User: The target is a 4Fe-4S ferredoxin-type domain-containing protein from Campylobacteraceae, possibly just one domain of it, and the design is a 77-residue minibinder.

Target sequence: MLKRFQKTIYPPYFSGKFECLECEAPCVTSCDKNLIKLKENFVYFEPNEFGCDFCKKCAIACQENQKNTLNLDFSAKINAVAKIEITSCLAWNDTMCYNCYEVCKFRAIEYFGVFKPTINENCVGCGECVGACFNEALSLKGVAF

Starting binder: MSRVLSRYRRIKRKFRKFVKAKRSGTVDEEELSEFRAEVRRFIEDLIREIESASDEDARRLYRLARQLLFLLEILQN

Backbone model:
């Protein structure tokens, strides 16, 4: 695939298959941080001021609704990686800032020698750093499920 | 919680304007001082709200308050 694609980001515990047509989407209402959205016949993940804390409520709600779209037997890892836009990042532009580092629970953000953050392979796509960034330098990039 | 998040988003928008102004050398120091005071009042309001919040909301309000303290540190250079 040589064309640019915007990969949809799915909630944690995604089975790879949607059963969301005509579903009341209890996963959406179960998320206390409002991170899961319904669009026609599928659900997707979108960080806001907060990221996912992997509380399992969305998968439990889906299973209790007799569906398999989200199920605790599947990976908690979200199909996304954090991306730092260097031109917007305060730390990359000589203003001391550690906000994204402070909120990351997975040691996915590293500062090397000069106070410049980078994202490593420990990122699980939770989006906590997106909400912590005051200058809109952090976003999630969807990856292949 | 929605009023809190709306206020938080407005603070973030103002912060970005001050970052831009600082980099272009056009910052109005009195407006910046007023903004810092606005952020401090918001932190105080969040702390008061934590005492009556559910445990889940208290954790979220605390996280927002901590981030606003970092915002003040950034503005101080």
């Amino acid at each position: 695939m040589l064309k640019r694609f915007q990969k949809t980001i799915y909630p944690p515990y995604f089975s790879g298959k949607f059963e969301c047509l005509e579903c009341e989407a209890p996963c959406v209402t179960s998320c206390d941080k409002n991170l899961i959205k319904l669009k026609e016949n599928f659900v997707y993940f979108e960080p806001n001021e907060f990221g996912c804390d992997f509380c399992k409520k969305c998968a439990i709600a889906c299973q209790e609704n007799q569906k398999n779209t989200l199920n605790l037997d599947f990976s908690a890892k979200i199909n996304a990686v954090a991306k730092i836009e260097i031109t917007s990042c305060l730390a990359w532009n000589d203003t001391m800032c550690y906000n994204c580092y402070e909120v990351c629970k997975f040691r996915a953000i590293e500062y090397f020698g000069v106070f410049k953050p980078t994202i490593n392979e420990n990122c699980v796509g939770c989006g906590e750093c997106v909400g912590a960034c005051f200058n809109e330098a952090l976003s999630l990039k969807g990856v292949a499920f | 919680m929605s009023r809190v998040l709306s206020r938080y988003r407005r603070i973030k928008r103002k912060f970005r304007k001050f970052v831009k102004a600082k980099r272009s050398g056009t910052v109005d120091e009195e407006e910046l001082s007023e903004f810092r005071a606005e952020v401090r009042r918001f932190i105080e309001d969040l702390i008061r709200e934590i005492e009556s919040a559910s445990d889940e909301d208290a954790r979220r309000l605390y996280r927002l308050a901590r981030q606003l303290l970092f915002l003040l540190e950034i503005l101080q250079n």

What is the site like?

Model: On the target, nonpolar F50, L90, V103 and F134 lie among acidic D32, E49, E102, E128 and E136. The binder meets them mainly with helices 1 and 3. All structures and binding effects discussed here are computed, and none is measured.

User: With the starting binder as the baseline, what does R60M in helix 3 do?

Model: It is predicted to be advantageous. The arginine hydrogen bonds to the backbone of target D32 and rests against D32, K33 and F50. Methionine gives up D32 but keeps the other packing, which suggests that a flexible, uncharged chain suits the space beside a lysine and an aromatic ring. This mutant becomes the baseline.

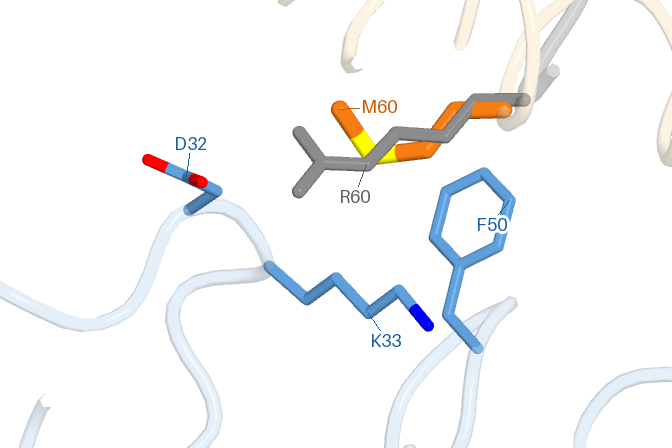
R60M beside target D32, K33 and F50, with the old side chain gray, the new one orange and target residues blue. The close-ups each come from a single predicted structure, whose polar contacts are dashed; the discussion ignores those that don't recur across predictions.

User: What about R66T, further along that helix?

Model: The prediction is neutral, so the baseline stays. The arginine only grazes target E102 and threonine makes no lasting contact, so there seems little to lose.

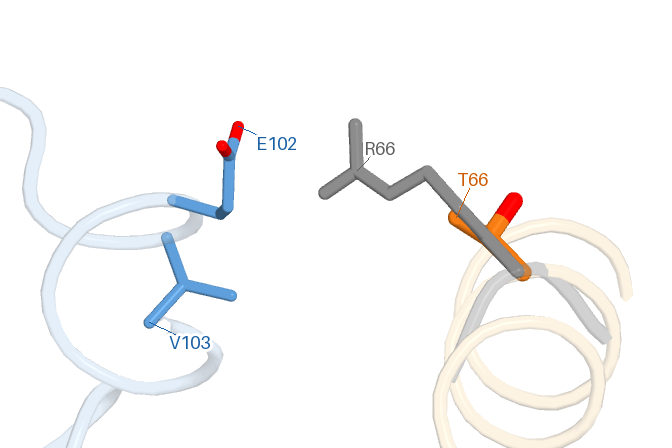
R66T near target E102 and V103.

User: How does R23N+I74H fare?

Model: This mutant is expected to be a weaker binder. In helix 1, asparagine loses the arginine's hydrogen bonds to target T95 and the N93 backbone. In helix 3, histidine leaves target L90, keeps C97, and reaches F134 and the M96 backbone. Either shorter reach at 23 or polarity at 74 could be responsible.

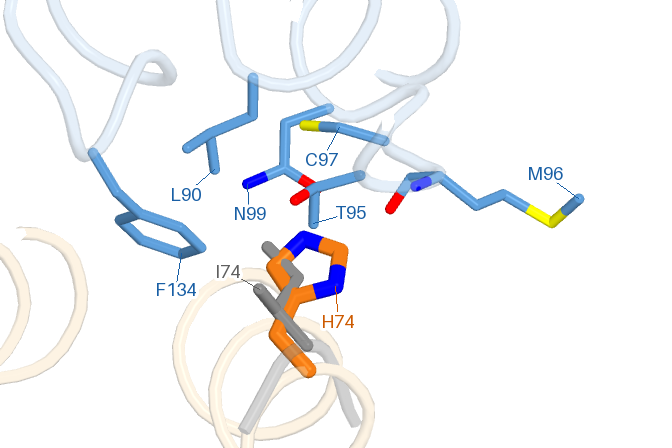
I74H among target L90, M96, C97 and F134.

User: And R9K+I74K?

Model: The pair is predicted to be strongly deleterious. Lysine at 9, in helix 1, still touches target E49 but lacks the arginine's salt bridge. Lysine at 74 retains target L90 and C97 and adds a hydrogen bond to N99. A charge on that nonpolar patch may be costly, though the mutations are not separated.

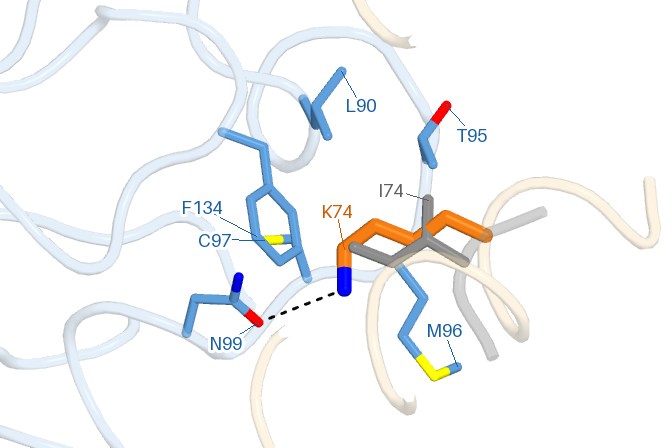
I74K with target L90, C97 and N99.

User: What happens with K12H+R23T, both in helix 1?

Model: They are predicted to diminish binding sharply. In the baseline, binder K12 pairs with target E49 and lies against F134, while binder R23 hydrogen bonds to target N93 and T95. The mutant cannot be placed reliably on the target, so the loss of those links is only a plausible explanation.

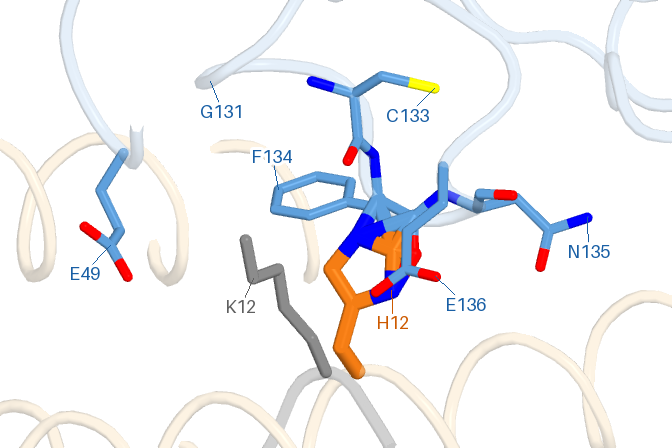
K12H near target E49 and F134.

User: What does Y8F do in the same helix?

Model: It is predicted to be tolerated, without displacing the baseline. Either ring sits against target E49, so the tyrosine hydroxyl appears dispensable.

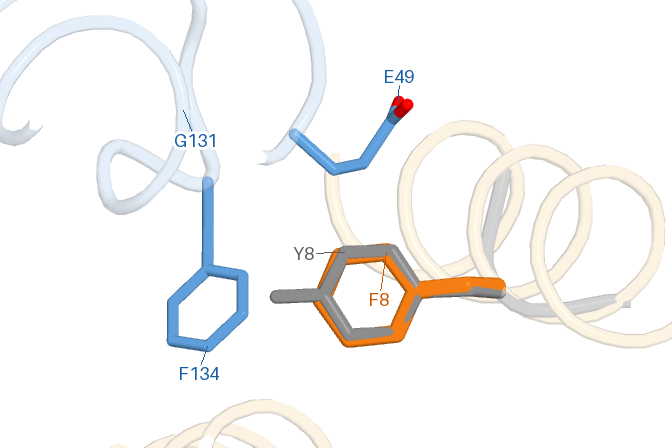
Y8F with target E49, G131 and F134.

User: How about R16Y+E73I?

Model: That combination is predicted to be damaging. From helix 1, binder R16 lies along target F134, N135 and E136, with a hydrogen bond to the F134 backbone and a salt bridge to E136. Tyrosine keeps only the N135 contact, and binder K12 also loses its bridge to target E49. Position 73 in helix 3 has no stable contact either way, making R16Y the likelier cause.

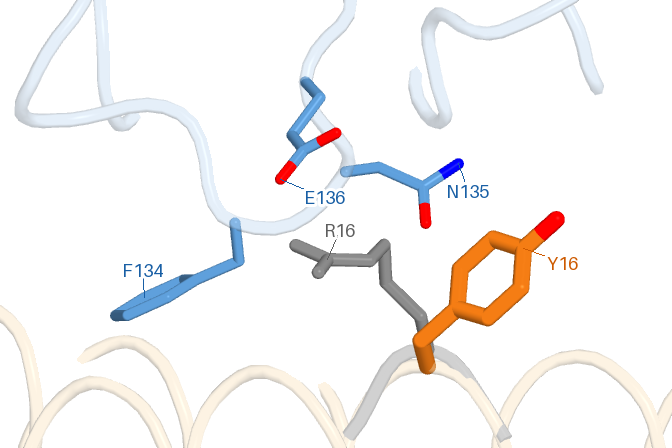
R16Y beside target F134, N135 and E136.

User: And R63K+L68I in helix 3?

Model: A weaker binder is expected. Lysine preserves the arginine's packing with target F50 and its salt bridge to E128, but its charge sits near target K33 and K105, which may repel it. Isoleucine loses the leucine's faint touch on target F134. Elsewhere, binder K12 and R23 lose polar links, so the cost may be shared.

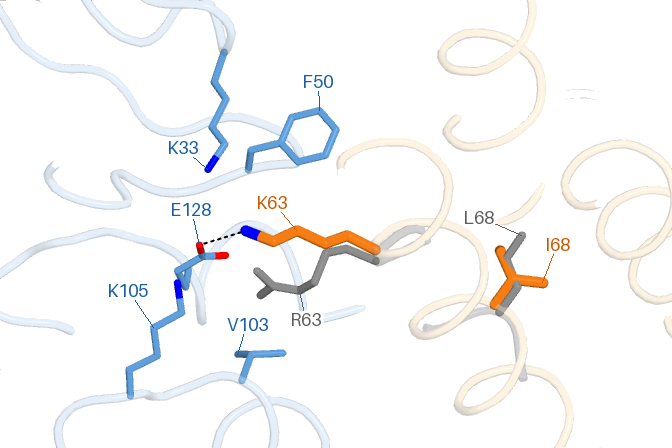
R63K+L68I with target K33, F50, K105 and E128.

User: What comes of E56D, early in helix 3?

Model: It is predicted to be neutral and is not kept. Aspartate escapes target D53 and forms a salt bridge with target K57, but stops packing against D32 while staying near its negative charge. These effects may offset one another.

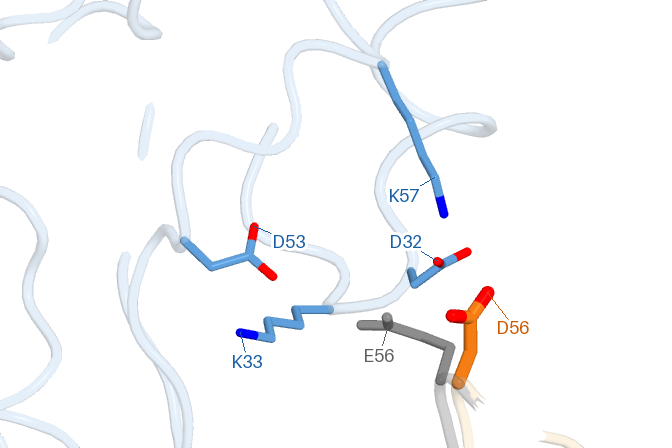
E56D among target D32, D53 and K57.

User: What is the outcome of E30R+Q67M?

Model: It is predicted to boost binding, and both mutations join the baseline. In helix 3, methionine keeps the glutamine's contacts with target A132 and F134 and adds V103, while binder R63 gains a hydrogen bond to the target E128 backbone. Position 30 in helix 2 has no regular partner before or after. A better nonpolar fit at 67 is the likely reason, although no mutant isolates it.

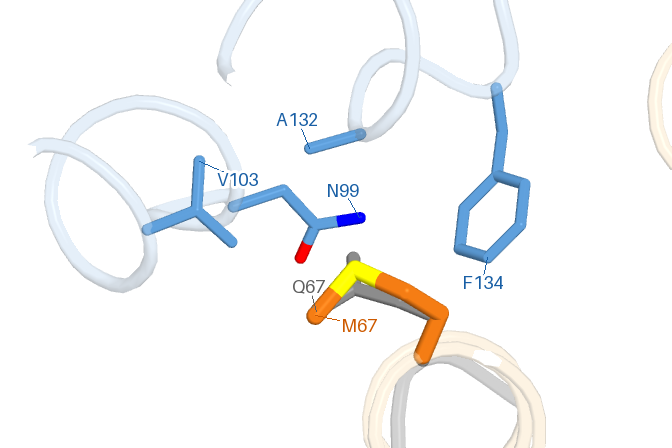
Q67M with target V103, A132 and F134.

User: How does L5K+L64F+M67Y+L68R compare?

Model: It is predicted to be severely damaging. Lysine at 5, in helix 1, keeps target F50 but loses E49, which phenylalanine at 64 now touches. Tyrosine at 67 trades target V103 for N99, and arginine at 68 finds no partner. Binder K12 and R16 lose their bonds to target E49 and the F134 backbone, despite new backbone bonds nearby. Added bulk and charge may unsettle the fit, but no single mutation can be blamed.

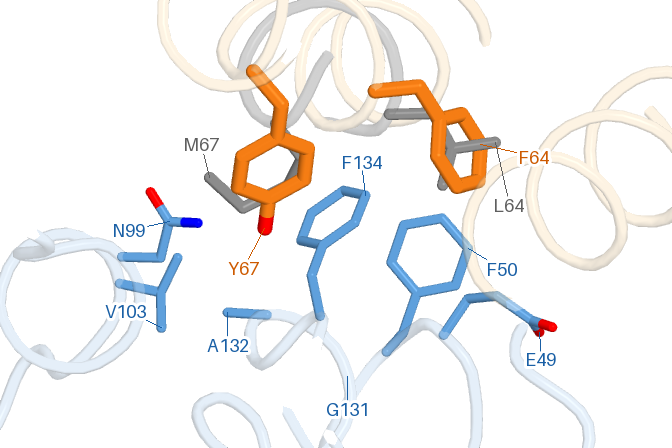
L64F+M67Y among target E49, F50, N99, V103 and F134.

User: What about L71M in helix 3?

Model: This mutation is predicted to be tolerated, leaving the baseline as it is. Methionine covers target F134 as leucine does. Binder M67 and I74 gain some packing while binder V19 leaves target L90, apparently an even trade.

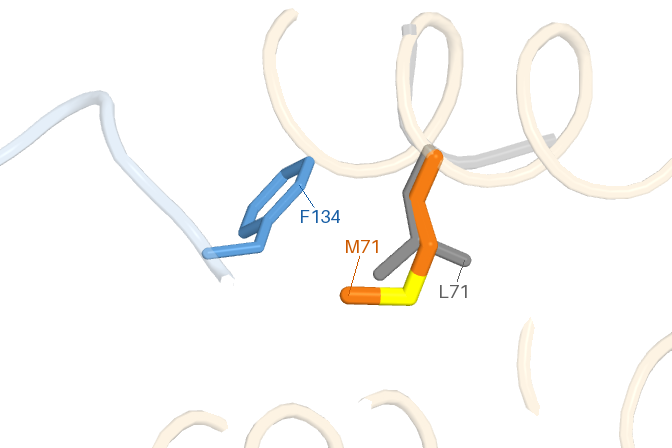
L71M beside target F134.

User: And K12R+I74P?

Model: Together they are predicted to diminish binding. Arginine stays on target F134 but exchanges the E49 salt bridge for hydrogen bonds to the G131 and C133 backbones. Proline abandons target L90 and C97, merely brushing T95 and M96, and may also distort the end of helix 3.

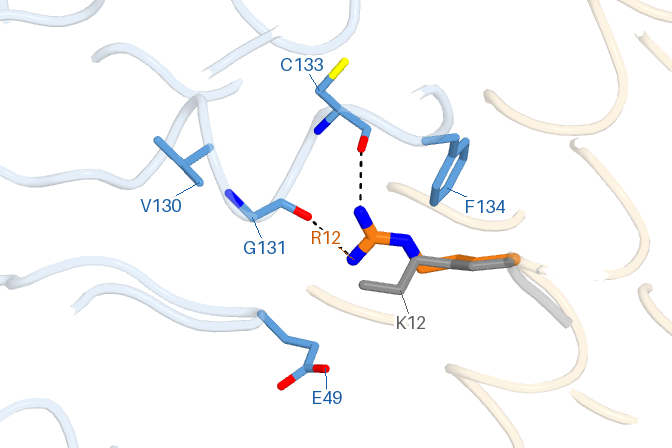
K12R with target E49, G131, C133 and F134.

User: What does R23K+E56S+F70N+L71M do?

Model: The set is predicted to be beneficial and becomes the baseline. Lysine at 23 keeps the hydrogen bond to the target N93 backbone. Serine at 56 replaces a like-charge encounter with target D32 by a hydrogen bond. At 70 in helix 3, asparagine hydrogen bonds to target N99 and E102, where phenylalanine only packs. Methionine at 71 stays on target F134 and is neutral alone, so better polar matching at 56 and 70 is a reasonable, unproven explanation.

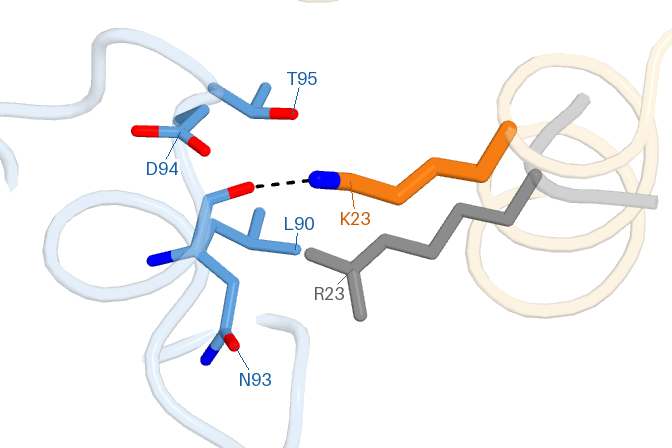
R23K near target L90, N93 and T95.

User: How does L64Y+I74V fare?

Model: It is expected to be a much weaker binder. Tyrosine adds target E49 to the leucine's F50 contact, but valine falls short of target L90, C97 and F134. Binder M1, K12 and S56 also lose contacts. Lost packing at 74, crowding at 64, or both could explain it.

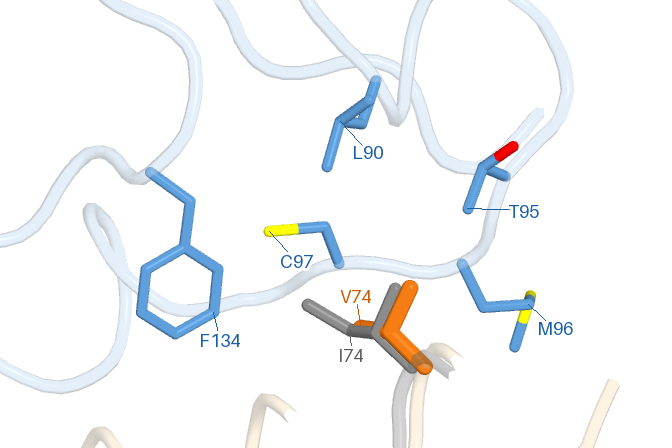
I74V among target L90, C97 and F134.

User: What about Y8W+R16N+S56K+M60K?

Model: This mutant is predicted to be highly deleterious. Tryptophan at 8 shifts from target E49 to F134. Asparagine at 16 still bonds to the target F134 backbone but cannot form the E136 salt bridge, and binder K12 loses its bridge to target E49. The lysines at 56 and 60 both make polar bonds to target D32, though they also bring positive charge toward K33. The lost salt bridges may matter most, but the effects are entangled.

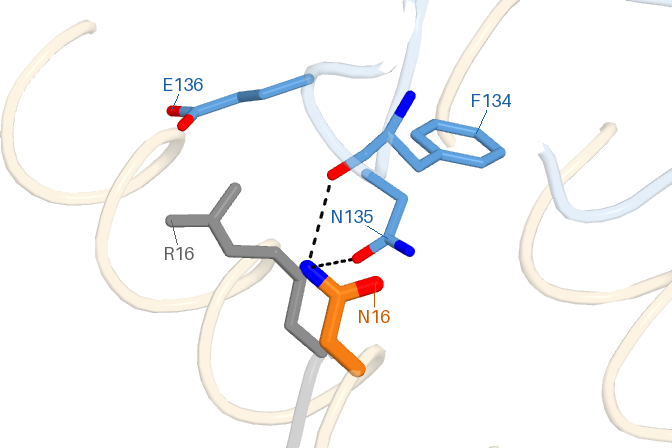
R16N beside target F134, N135 and E136.

User: And R66H?

Model: A neutral effect is predicted, and the baseline keeps its arginine. That residue now forms a salt bridge with target E102, and histidine substitutes a hydrogen bond that seems to serve about as well.

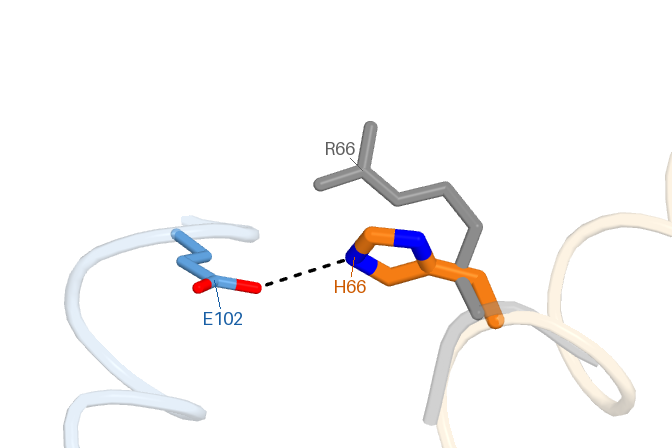
R66H beside target E102.

User: What happens with R9P+R16Y+M60I+R66V?

Model: These mutations are predicted to diminish binding greatly. They remove the arginines that pair with target E49, E136 and E102, and the methionine lying against target D32, K33 and F50. Proline may also disrupt helix 1. No trustworthy bound arrangement emerges, so there are no new contacts to settle the cause.

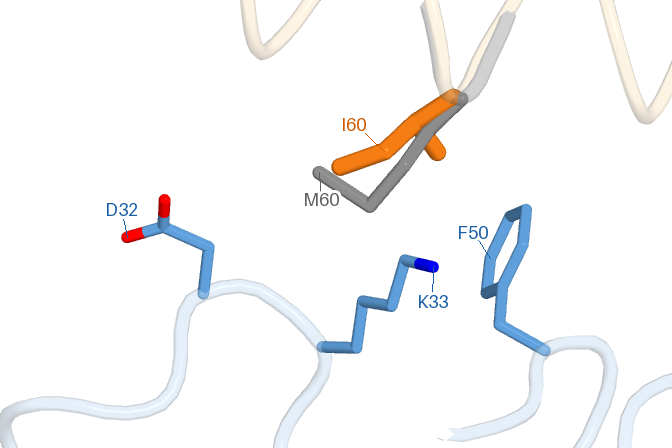
M60I near target D32, K33 and F50, with the mutant overlaid on the baseline's pose.

User: Which design is best overall?

Model: It carries R23K+E30R+E56S+R60M+Q67M+F70N+L71M. Its interface is modelled with confidence, and it is expected to be a much stronger binder than the start.

Final sequence: MSRVLSRYRRIKRKFRKFVKAKKSGTVDERELSEFRAEVRRFIEDLIREIESASDSDARMLYRLARMLLNMLEILQN

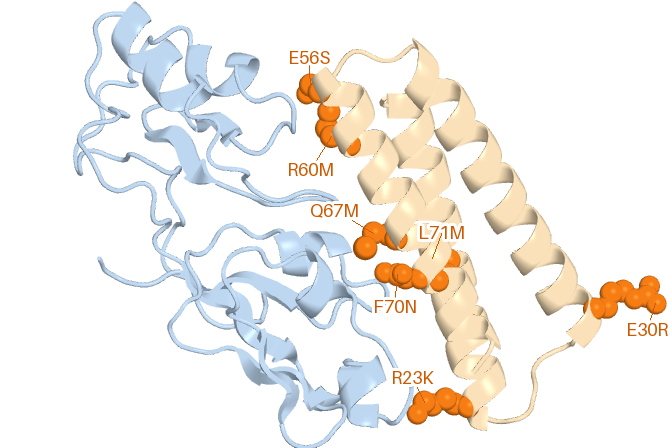
The final complex, with the target pale blue, the binder pale orange and side chains that differ from the start as orange spheres.

User: What does this target want from a binder?

Model: The predictions favor nonpolar packing around target F134 and F50, bordered by well-matched polar groups. Binder F15, M67, M71 and I74 surround target F134, with I74 also reaching target L90 and C97, while binder L5, M60 and L64 cover target F50. Methionine at 60 is the only gain shown by a lone mutation.

They also favor long basic side chains facing the target's acids: binder R9 and K12 for E49, R16 for E136, and R63 for E128. Small, uncharged hydrogen bonders appear to suit binder positions 56 and 70, facing target D32 and the N99 and E102 pair. There is latitude for phenylalanine at 8, threonine or histidine at 66, and leucine or methionine at 71.

The predictions disfavor replacing binder K12, R16 or I74, giving up arginine at 9 or 63, and putting aromatic bulk at 64, although each of these cautions rests on mutants with several changes.